# Mutating an antibody Fv against the putative transcriptional regulator YafY

Target, YafY from Nocardioidaceae (possibly one domain of it): MDVVVNEARLNRTVLLTARESDGSTETREVEPYSIRPGAAGKPDRLFAYCLQRASIRSWHLVNLISAEATGNPFEPRWAVEL

Starting Fv, numbered sequentially along each chain: VH: QVQLQESGPGLVKPSETLSLTCTVSGGSFNDLNVNYGWIRQPPGKGLEWIGSITPRGIAIYNPSLKSRVTISVDTSKNQFSLKMNSMTAADTAVYYCARIYFKLPPLNSLKPVDYFKYWGQGTLVTVSS VL: QSALTQPPSVSGAPGQRVAISCTGSSARIGEDNDAHWYQQLPRTAPKLLIYGNSKRPSGVPDRFSGSQSGTSASLVITGLQPEDEADYFCQSYDDSLDRGVFGTGTKVTVL

A model of the two together, with the target as the first chain:
């Protein structure tokens, strides 16, 4: 999570590797924006713009495997609240 | 109010390339929180997403069509386009363009959203020899 | 499966309640991906009816409502009117397959 927060504050994208709901592992380039509490009894969630989807998406933090800095800048679509 | 209008030929010969253009009026074409999409509907059948493009030119395609589809954008004309190679009778359909909206939900909401808010009227493309 | 599953048709008399289900895998409809709904009147383009599982855009009557539970979404029409006779499509995105996905469509007939 330190990489996600640090790169988001610098307006730089992150390569996020996560476990998907079907059990697969996928890596996505993302613009990170916020971490929010899950519903009662559910894990916290990262909200980010996913470049492959070209849209906003969320991930449960417990499913995140790794995060890598890309060095790629992004123009914020929303305030970065990290 | 945003409006979209498809233009292009209604008849295409087998093996030839379909070329359609969608003109967008109203709203901000370059909004960072919109995308533009192409959807088709064979007569009497359901809707199939072909692909979409960001205002900055990043295209995403339905994997089953990706090898023969190109989507492009011309921001100076508020237009985006579809080219589909190697047309066959199975490609006969009404082709729609659409403007897709997405946004970061409010802090008390956990539901990301993206949806086809505005649609063109559609243009029938018939593939016939 | 390449599409979200909907019943092919439902019917009701004016004033009645009808419900349309939309079912996919957990990767398509669930906590991480919402369902959206479109109404297609005969010979017209689809029109956004419900987004984000349950939100109505301006101009959509409150007799249209949506919900999501598990890997299914539902569109409910209460107080069914003759002008509601149309095809209804759900839509989501499948992040595991990287594709937008439409439902198979449901024809609503007003008796």
């Amino acid at each position: 999570m330190d990489v996600v927060v640090n790169e988001a504050r610098l307006n730089r994208t992150v390569l996020l590797t996560a476990r998907e709901s079907d059990g697969s592992t996928e890596t996505r380039e993302v613009e990170p924006y916020s971490i929010r509490p899950g519903a009662a009894g559910k894990p916290d969630r990262l909200f980010a713009y996913c470049l492959q989807r070209a849209s906003i998406r969320s991930w449960h933090l417990v499913n995140l495997i790794s995060a890598e800095a890309t060095g790629n800048p992004f123009e914020p679509r929303w305030a970065v609240e990290l | 109010q945003v409006q979209l209008q498809e233009s292009g030929p209604g008849l295409v010969k087998p093996s030839e390339t379909l070329s359609l253009t969608c003109t967008v009026s109203g709203g901000s074409f370059n909004d960072l929180n919109v995308n533009y999409g192409w959807i088709r509907q064979p007569p009497g059948k359901g809707l199939e997403w072909i692909g979409s493009i960001t205002p900055r030119g990043i295209a995403i395609y339905n994997p089953s069509l990706k090898s023969r589809v190109t989507i492009s954008v011309d921001t100076s004309k508020n237009q985006f386009s579809l080219k589909m190679n190697s047309m066959t009778a199975a490609d006969t359909a009404v082709y729609y363009c659409a403007r897709i909206y997405f946004k970061l939900p409010p802090l008390n909401s956990l539901k990301p959203v993206d949806y086809f808010k505005y649609w063109g009227q559609g243009t029938l493309v018939t593939v016939s020899s | 499966q390449s599409a979200l599953t909907q019943p092919p048709s439902v019917s009701g008399a004016p004033g009645q309640r009808v419900a349309i289900s939309c079912t996919g895998s957990s990767a398509r409809i669930g906590e991480d991906n919402d369902a959206h709904w479109y109404q297609q009147l005969p010979r017209t383009a689809p029109k956004l009816l419900i987004y984000g599982n349950s939100k109505r855009p301006s101009g959509v009557p409150d007799r249209f409502s949506g919900s999501q539970s598990g890997t299914s979404a539902s569109l409910v029409i209460t107080g069914l009117q003759p002008e509601d006779e149309a095809d209804y499509f759900c839509q989501s995105y499948d992040d595991s397959l990287d594709r937008g996905v439409f439902g198979t469509g449901t024809k609503v007939t007003v008796l």

All structures and changes in binding described here are computed, and none has been measured.

## Light-chain D98N

Light-chain D98, in CDR-L3, forms a salt bridge with target R28. Swapping it for asparagine is predicted to be strongly deleterious, and the variant cannot be placed reliably on the target. Asparagine keeps the shape but drops the charge, so the starting design may depend on that pairing.

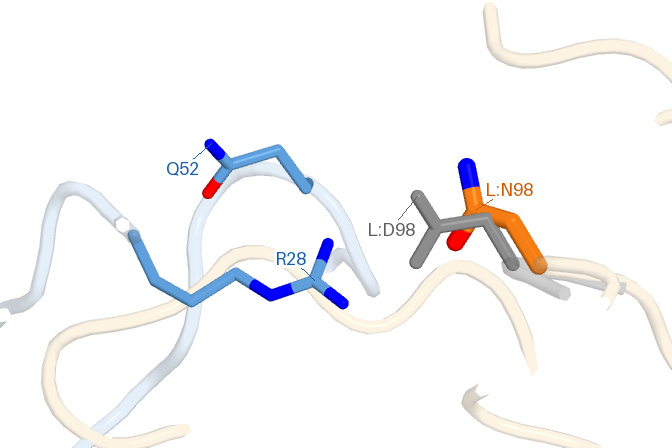
Light-chain D98N laid onto the earlier pose near target R28 and Q52, with the old side chain gray, the new one orange and target residues blue. Dashes in these pictures mark polar contacts in a single prediction; only those that persist from model to model count as bonds in the text.

## Heavy-chain D31L

Heavy-chain D31, in CDR-H1, has no lasting contact with the target. Leucine here is predicted to be deleterious. The binding pose becomes uncertain, which the contacts do not explain, and the starting sequence remains the working design.

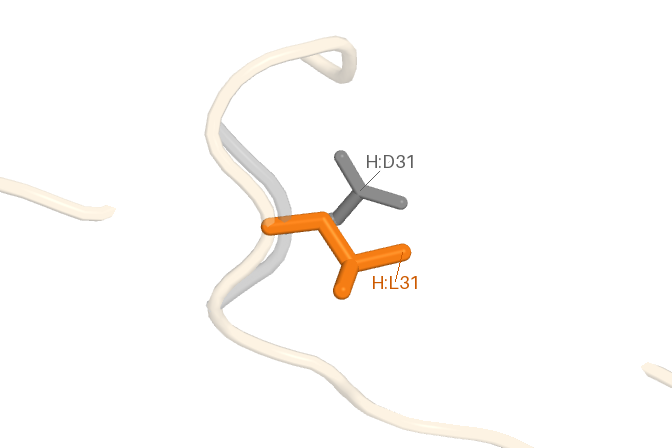
Heavy-chain D31L, with no target residue near enough to draw.

## Heavy-chain L32H+P105T+V113I

Heavy-chain L32 lies against target E75 and R77 and makes a backbone hydrogen bond to R77. In CDR-H3, P105 rests on target F47 with its backbone bonded to R36, while V113 grazes I56.

The prediction for the trio is strongly deleterious, with no dependable pose. Losing the proline could loosen the loop, and histidine may pack less well than leucine, but the effects cannot be separated.

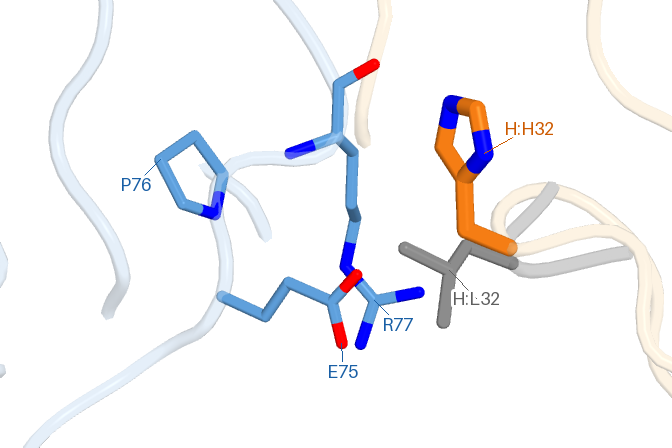
Heavy-chain L32H laid onto the earlier pose, with target E75, P76 and R77.

## Heavy-chain K103M

Heavy-chain K103, in CDR-H3, only brushes target I56 and W78. Methionine is predicted to be beneficial and enters the working design.

M103 touches the same residues just as lightly. Elsewhere, heavy-chain D114 trades its salt bridge with target R53 for a hydrogen bond to S55, and light-chain D95 loses a backbone bond to target R28. An uncharged chain plausibly suits these hydrophobic neighbors better, especially on a surface rich in arginine.

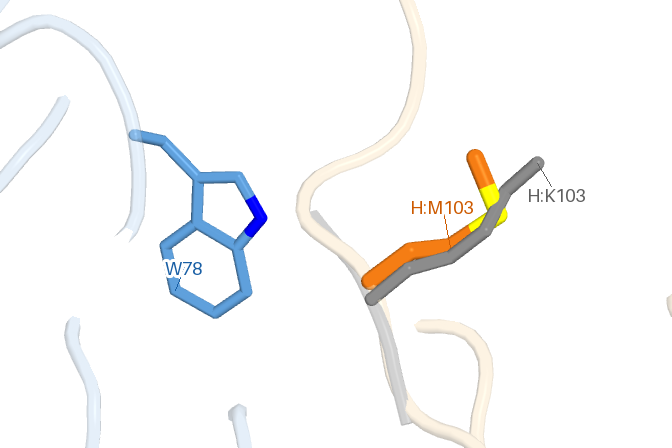
Heavy-chain K103M beside target W78.

## Heavy-chain L104A

Heavy-chain L104 nestles against target R36, F47 and W78. Cutting it back to alanine is predicted to be strongly deleterious, and no convincing pose remains. A methyl group probably cannot fill the space between these large side chains, which suggests that the leucine anchors CDR-H3.

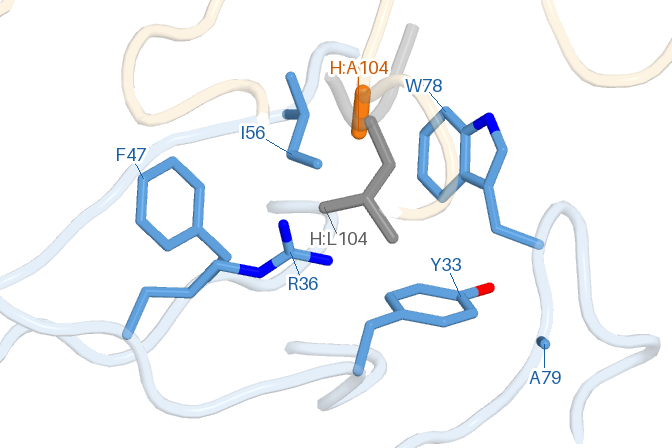
Heavy-chain L104A among target Y33, R36, F47, I56, W78 and A79.

## Heavy-chain I58K + light-chain G30L

Neither heavy-chain I58 in CDR-H2 nor light-chain G30 in CDR-L1 touches the target consistently. Together, the mutations are predicted to be beneficial, and both join the working design.

Heavy-chain K58 just reaches target L51 and Q52. Light-chain L30 stays out of contact, but nearby light-chain R28 now leans on target S21. A shift in CDR-L1 or a more polar surface on CDR-H2 could be responsible, and neither mutation can be credited alone.

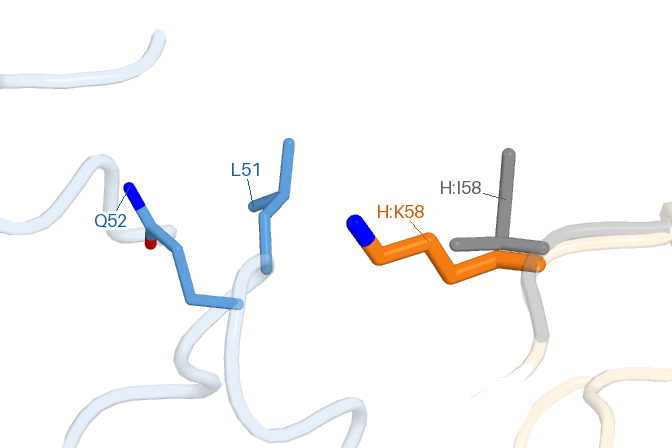
Heavy-chain I58K near target L51 and Q52.

## Heavy-chain L110F+D114Y + light-chain D32L

Heavy-chain L110 contacts target A39 and makes a backbone hydrogen bond to R45, and heavy-chain D114 hydrogen-bonds to S55. Light-chain D32 forms a salt bridge with target R45. This combination is predicted to be deleterious.

Heavy-chain F110 keeps the backbone bond and spreads over target P37, G38 and A39, and light-chain D98 gains a salt bridge to R53. However, heavy-chain Y114 merely rests on S55, and light-chain L32 only skims R45 and H60. The added packing may not repay the loss of two acidic side chains near a basic surface.

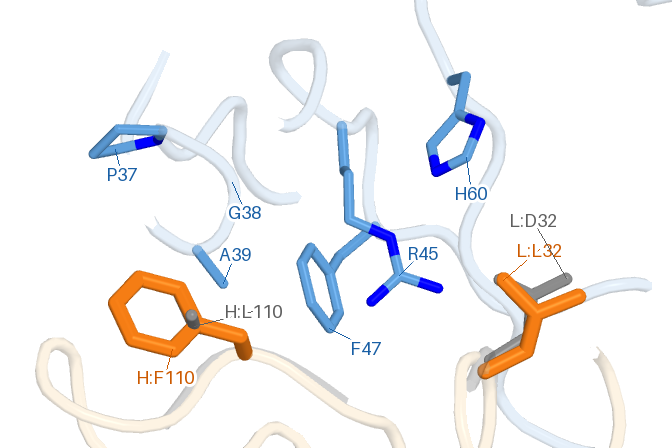
Heavy-chain L110F and light-chain D32L, with target P37, G38, A39, R45, F47 and H60.

## Heavy-chain I60M + light-chain N33D

Heavy-chain I60 lightly touches target Q52, R53 and A54, and light-chain N33 hydrogen-bonds to R53. The pair is predicted to be neutral and is not kept.

Heavy-chain M60 settles on A54, and light-chain D33 makes a salt bridge with R53. At target S21, a backbone bond from light-chain A27 replaces the packing of light-chain R28. Since light-chain D95 already pairs with R53, another acid may add little.

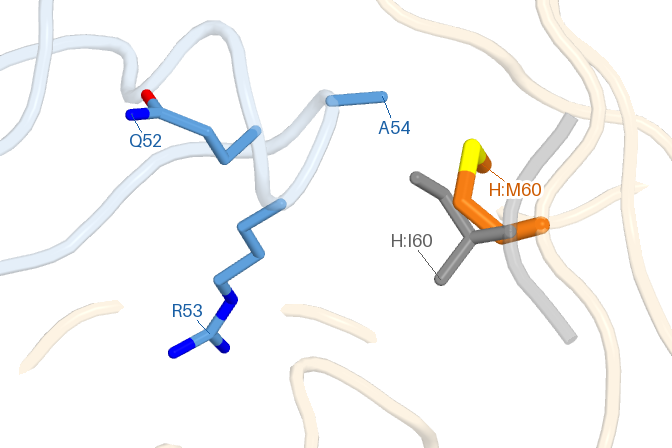
Heavy-chain I60M beside target Q52, R53 and A54.

## Light-chain D98N on the updated working design

Light-chain D98 now lies against target R53 as well as forming its salt bridge with target R28. In this background, asparagine is predicted to be neutral, so the working design stays as it is.

N98 hydrogen-bonds to target R28 and packs against Q52 and R53. The same mutation was strongly deleterious in the starting design. Perhaps the mutations adopted since then steady the complex enough for a hydrogen bond to suffice.

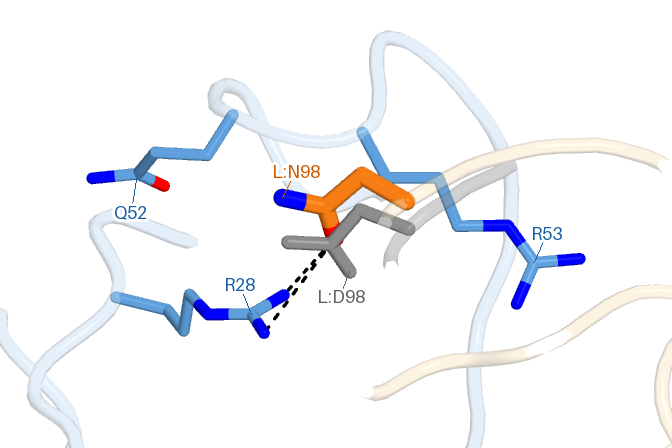
Light-chain D98N with target R28, Q52 and R53.

## Heavy-chain L107S+D114L

Heavy-chain L107 makes glancing contact with target S34, R36 and E81, while D114 hydrogen-bonds to target S55. Changing both is predicted to be deleterious.

S107 only grazes R36, and L114 hardly reaches S55. Leucine cannot hydrogen-bond through its side chain, so position 114 is a reasonable suspect, although the serine may contribute.

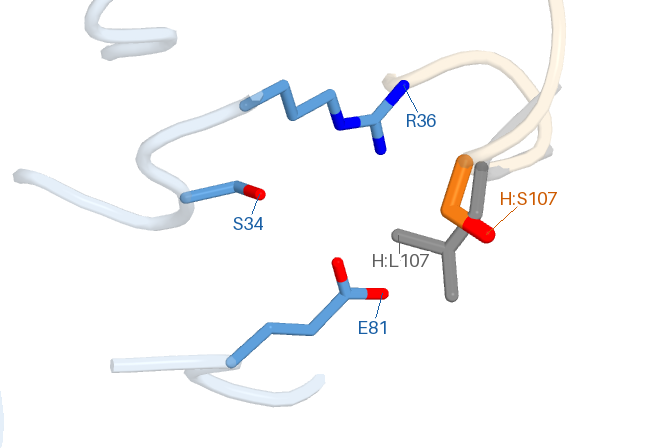
Heavy-chain L107S near target S34, R36 and E81.

## Heavy-chain L32F+K58S+D114A

Heavy-chain L32 sits against target E75 and R77, K58 brushes L51 and Q52, and D114 bonds to S55. A strongly deleterious effect is predicted for this variant.

F32 keeps its packing and backbone bond with R77 but leaves E75, and heavy-chain R56 loses its salt bridge to that glutamate. S58 and A114 make only faint contact, with L51 and S55 respectively, while light-chain S96 gains a hydrogen bond to target S21. Disruption around E75 and the lost bond to S55 could both matter.

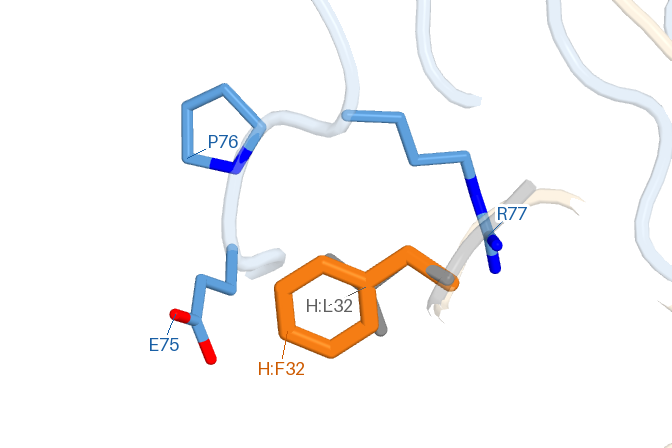
Heavy-chain L32F with target E75, P76 and R77.

## Heavy-chain L107P

Heavy-chain L107 sits at the fringe of target S34, R36 and E81. Proline is predicted to be neutral and is not adopted. It retains just a light touch on R36, suggesting that the leucine contributes little and that the loop accepts a more rigid backbone here.

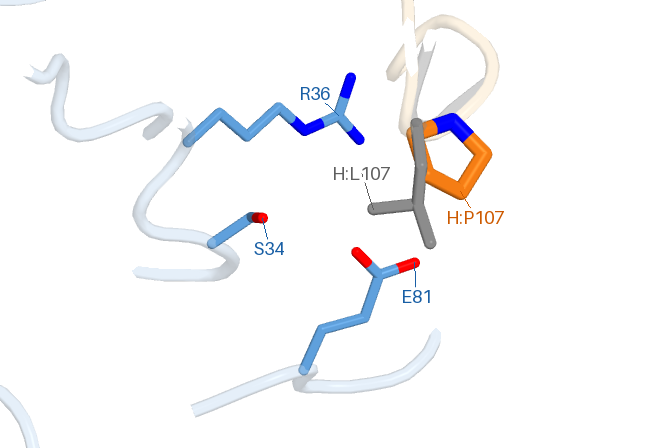
Heavy-chain L107P near target S34, R36 and E81.

## Heavy-chain P112L

Heavy-chain P112 lies across target F47, I56, R57 and S58. The predicted effect of leucine is neutral, leaving the working design unchanged.

L112 keeps all but the S58 contact. Heavy-chain L110 moves from target A39 onto R36 and F47, and heavy-chain L104 loses touch with I56. The hydrophobic packing seems to be redistributed without a net gain.

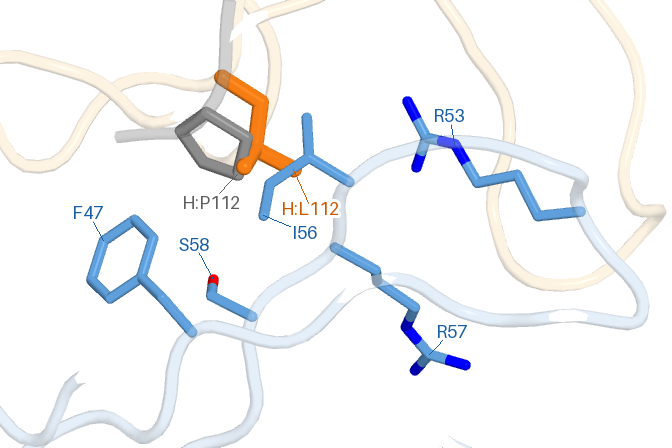
Heavy-chain P112L with target F47, R53, I56, R57 and S58.

## Heavy-chain N35F

Heavy-chain N35, in CDR-H1, hydrogen-bonds to the backbone of target A54. Phenylalanine is predicted to be strongly deleterious, and the complex no longer has a well-defined pose. The ring cannot make that bond and is probably too bulky for a spot so close to the target's main chain.

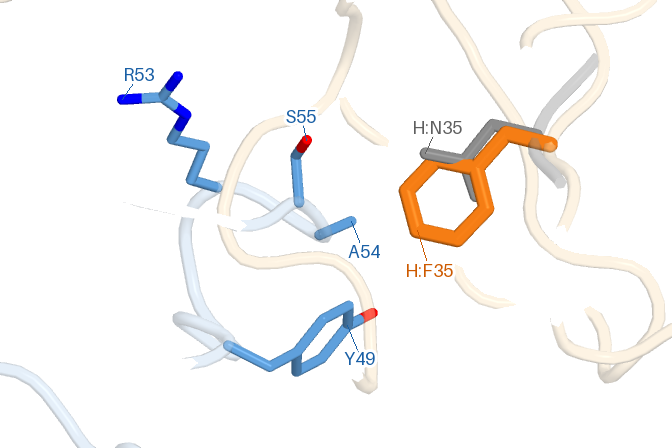
Heavy-chain N35F laid onto the earlier pose, with target Y49, R53, A54 and S55.

## Heavy-chain F102L + light-chain Y93D

Heavy-chain F102 packs against target Y49, S55 and W78, and light-chain Y93 against R53. Replacing both aromatics is predicted to be deleterious.

Heavy-chain L102 reaches the same residues, and light-chain D93 forms a salt bridge with R53. The contacts therefore look sound, but flat rings may fit better against the target's aromatics and arginine. Either mutation could account for the loss.

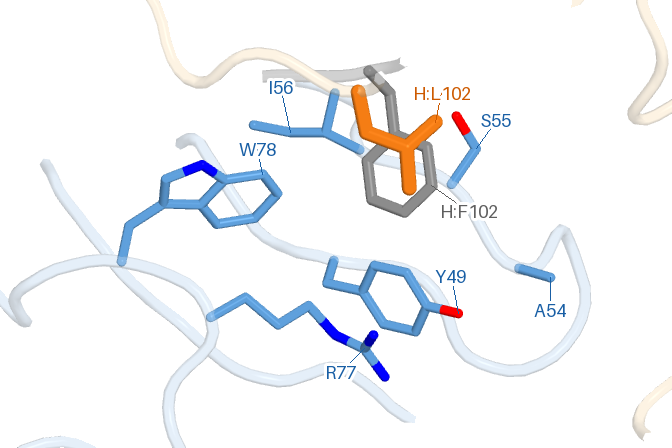
Heavy-chain F102L among target Y49, A54, S55, I56, R77 and W78.

## Heavy-chain L107P+P112L + light-chain D98N

Heavy-chain L107 grazes target S34, R36 and E81, and P112 covers F47, I56, R57 and S58. Light-chain D98 pairs with target R28 and rests on R53. Each mutation was predicted to be neutral alone in this working design. Combined, they are predicted to be beneficial, and all three are carried forward.

Heavy-chain P107 lightly touches R36 and E81, L112 packs on I56 and R57, and light-chain N98 only skims target R28 and Q52. Heavy-chain M103 now sits firmly on W78, and L110 shifts from A39 to R36 and F47. Packing is lost between heavy-chain L104 and I56, and between light-chain R28 and S21. CDR-H3 may be seated better overall, or several small effects may simply add up.

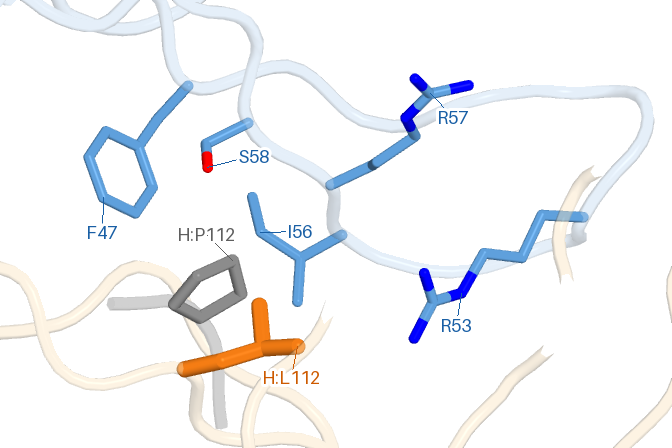
Heavy-chain P112L with target F47, R53, I56, R57 and S58.

## Heavy-chain M103K + light-chain N98D

Heavy-chain M103 rests on target W78, and light-chain N98 is in faint contact with target R28 and Q52. Restoring both starting residues is predicted to be deleterious, so the working design stands.

K103 still packs on W78, and D98 regains its salt bridge to target R28 and its contact with R53. However, heavy-chain L104 loses R36, heavy-chain D114 loses a salt bridge it had recovered with R53, and light-chain R28 no longer packs on E20. This fits the earlier preference for methionine at 103, though the two reversions are not separated.

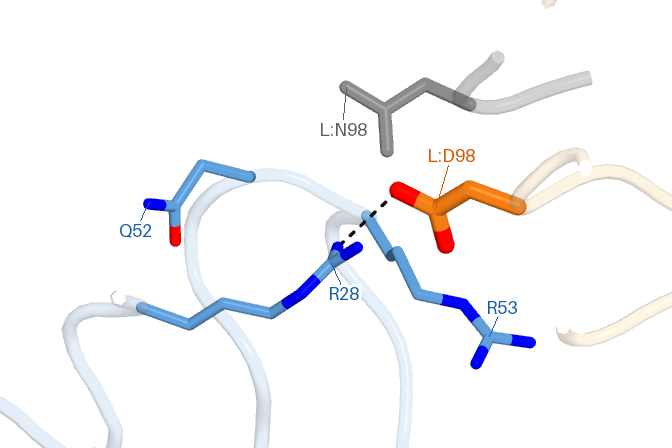
Light-chain N98D with target R28, Q52 and R53.

## The resulting design and what YafY wants

The best design carries heavy-chain I58K+K103M+L107P+P112L and light-chain G30L+D98N, and is predicted to bind far better than the start.

Its sequence: VH: QVQLQESGPGLVKPSETLSLTCTVSGGSFNDLNVNYGWIRQPPGKGLEWIGSITPRGKAIYNPSLKSRVTISVDTSKNQFSLKMNSMTAADTAVYYCARIYFMLPPPNSLKLVDYFKYWGQGTLVTVSS VL: QSALTQPPSVSGAPGQRVAISCTGSSARILEDNDAHWYQQLPRTAPKLLIYGNSKRPSGVPDRFSGSQSGTSASLVITGLQPEDEADYFCQSYDDSLNRGVFGTGTKVTVL

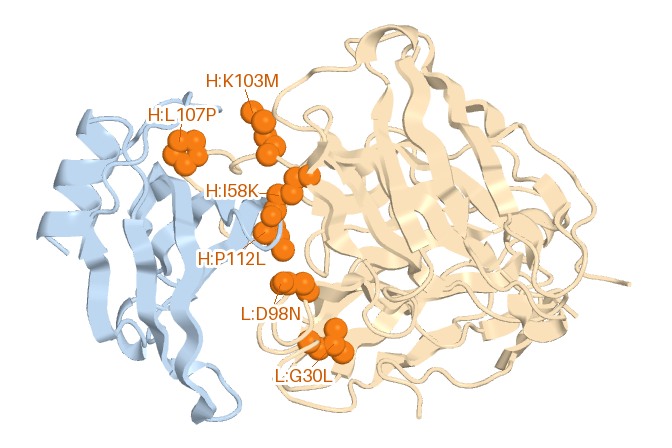
The whole final complex, with the target pale blue, the binder pale orange and side chains that differ from the start as orange spheres.

The predictions favor a hydrophobic CDR-H3 over target Y49, W78, F47 and I56. Heavy-chain 104 needs bulk such as leucine, and 103 does better with methionine than lysine. F102, L110 and L112 complete the patch, while the backbones of P105, P106 and S109 bond to target R36.

Around that patch, they favor a small polar side chain, asparagine, at heavy-chain 35 for the backbone of target A54. Heavy-chain L32 and R56 engage target E75, and heavy-chain D114 binds S55 and R53. Every variant replacing L32 or D114 is predicted to be deleterious, though each also carries other mutations.

In the modelled complex, light-chain N33, Y93 and D95 gather around target R53, with D95 also pairing with R57. Light-chain R28 forms salt bridges with target E20, D22 and E26, although it also sits near target arginines.

The predictions argue against shrinking heavy-chain 104, putting a large ring at heavy-chain 35, or assuming that a new salt bridge will help. They also favor retesting mutations in context: light-chain D98N is strongly deleterious at the start, neutral later, and eventually part of a beneficial combination.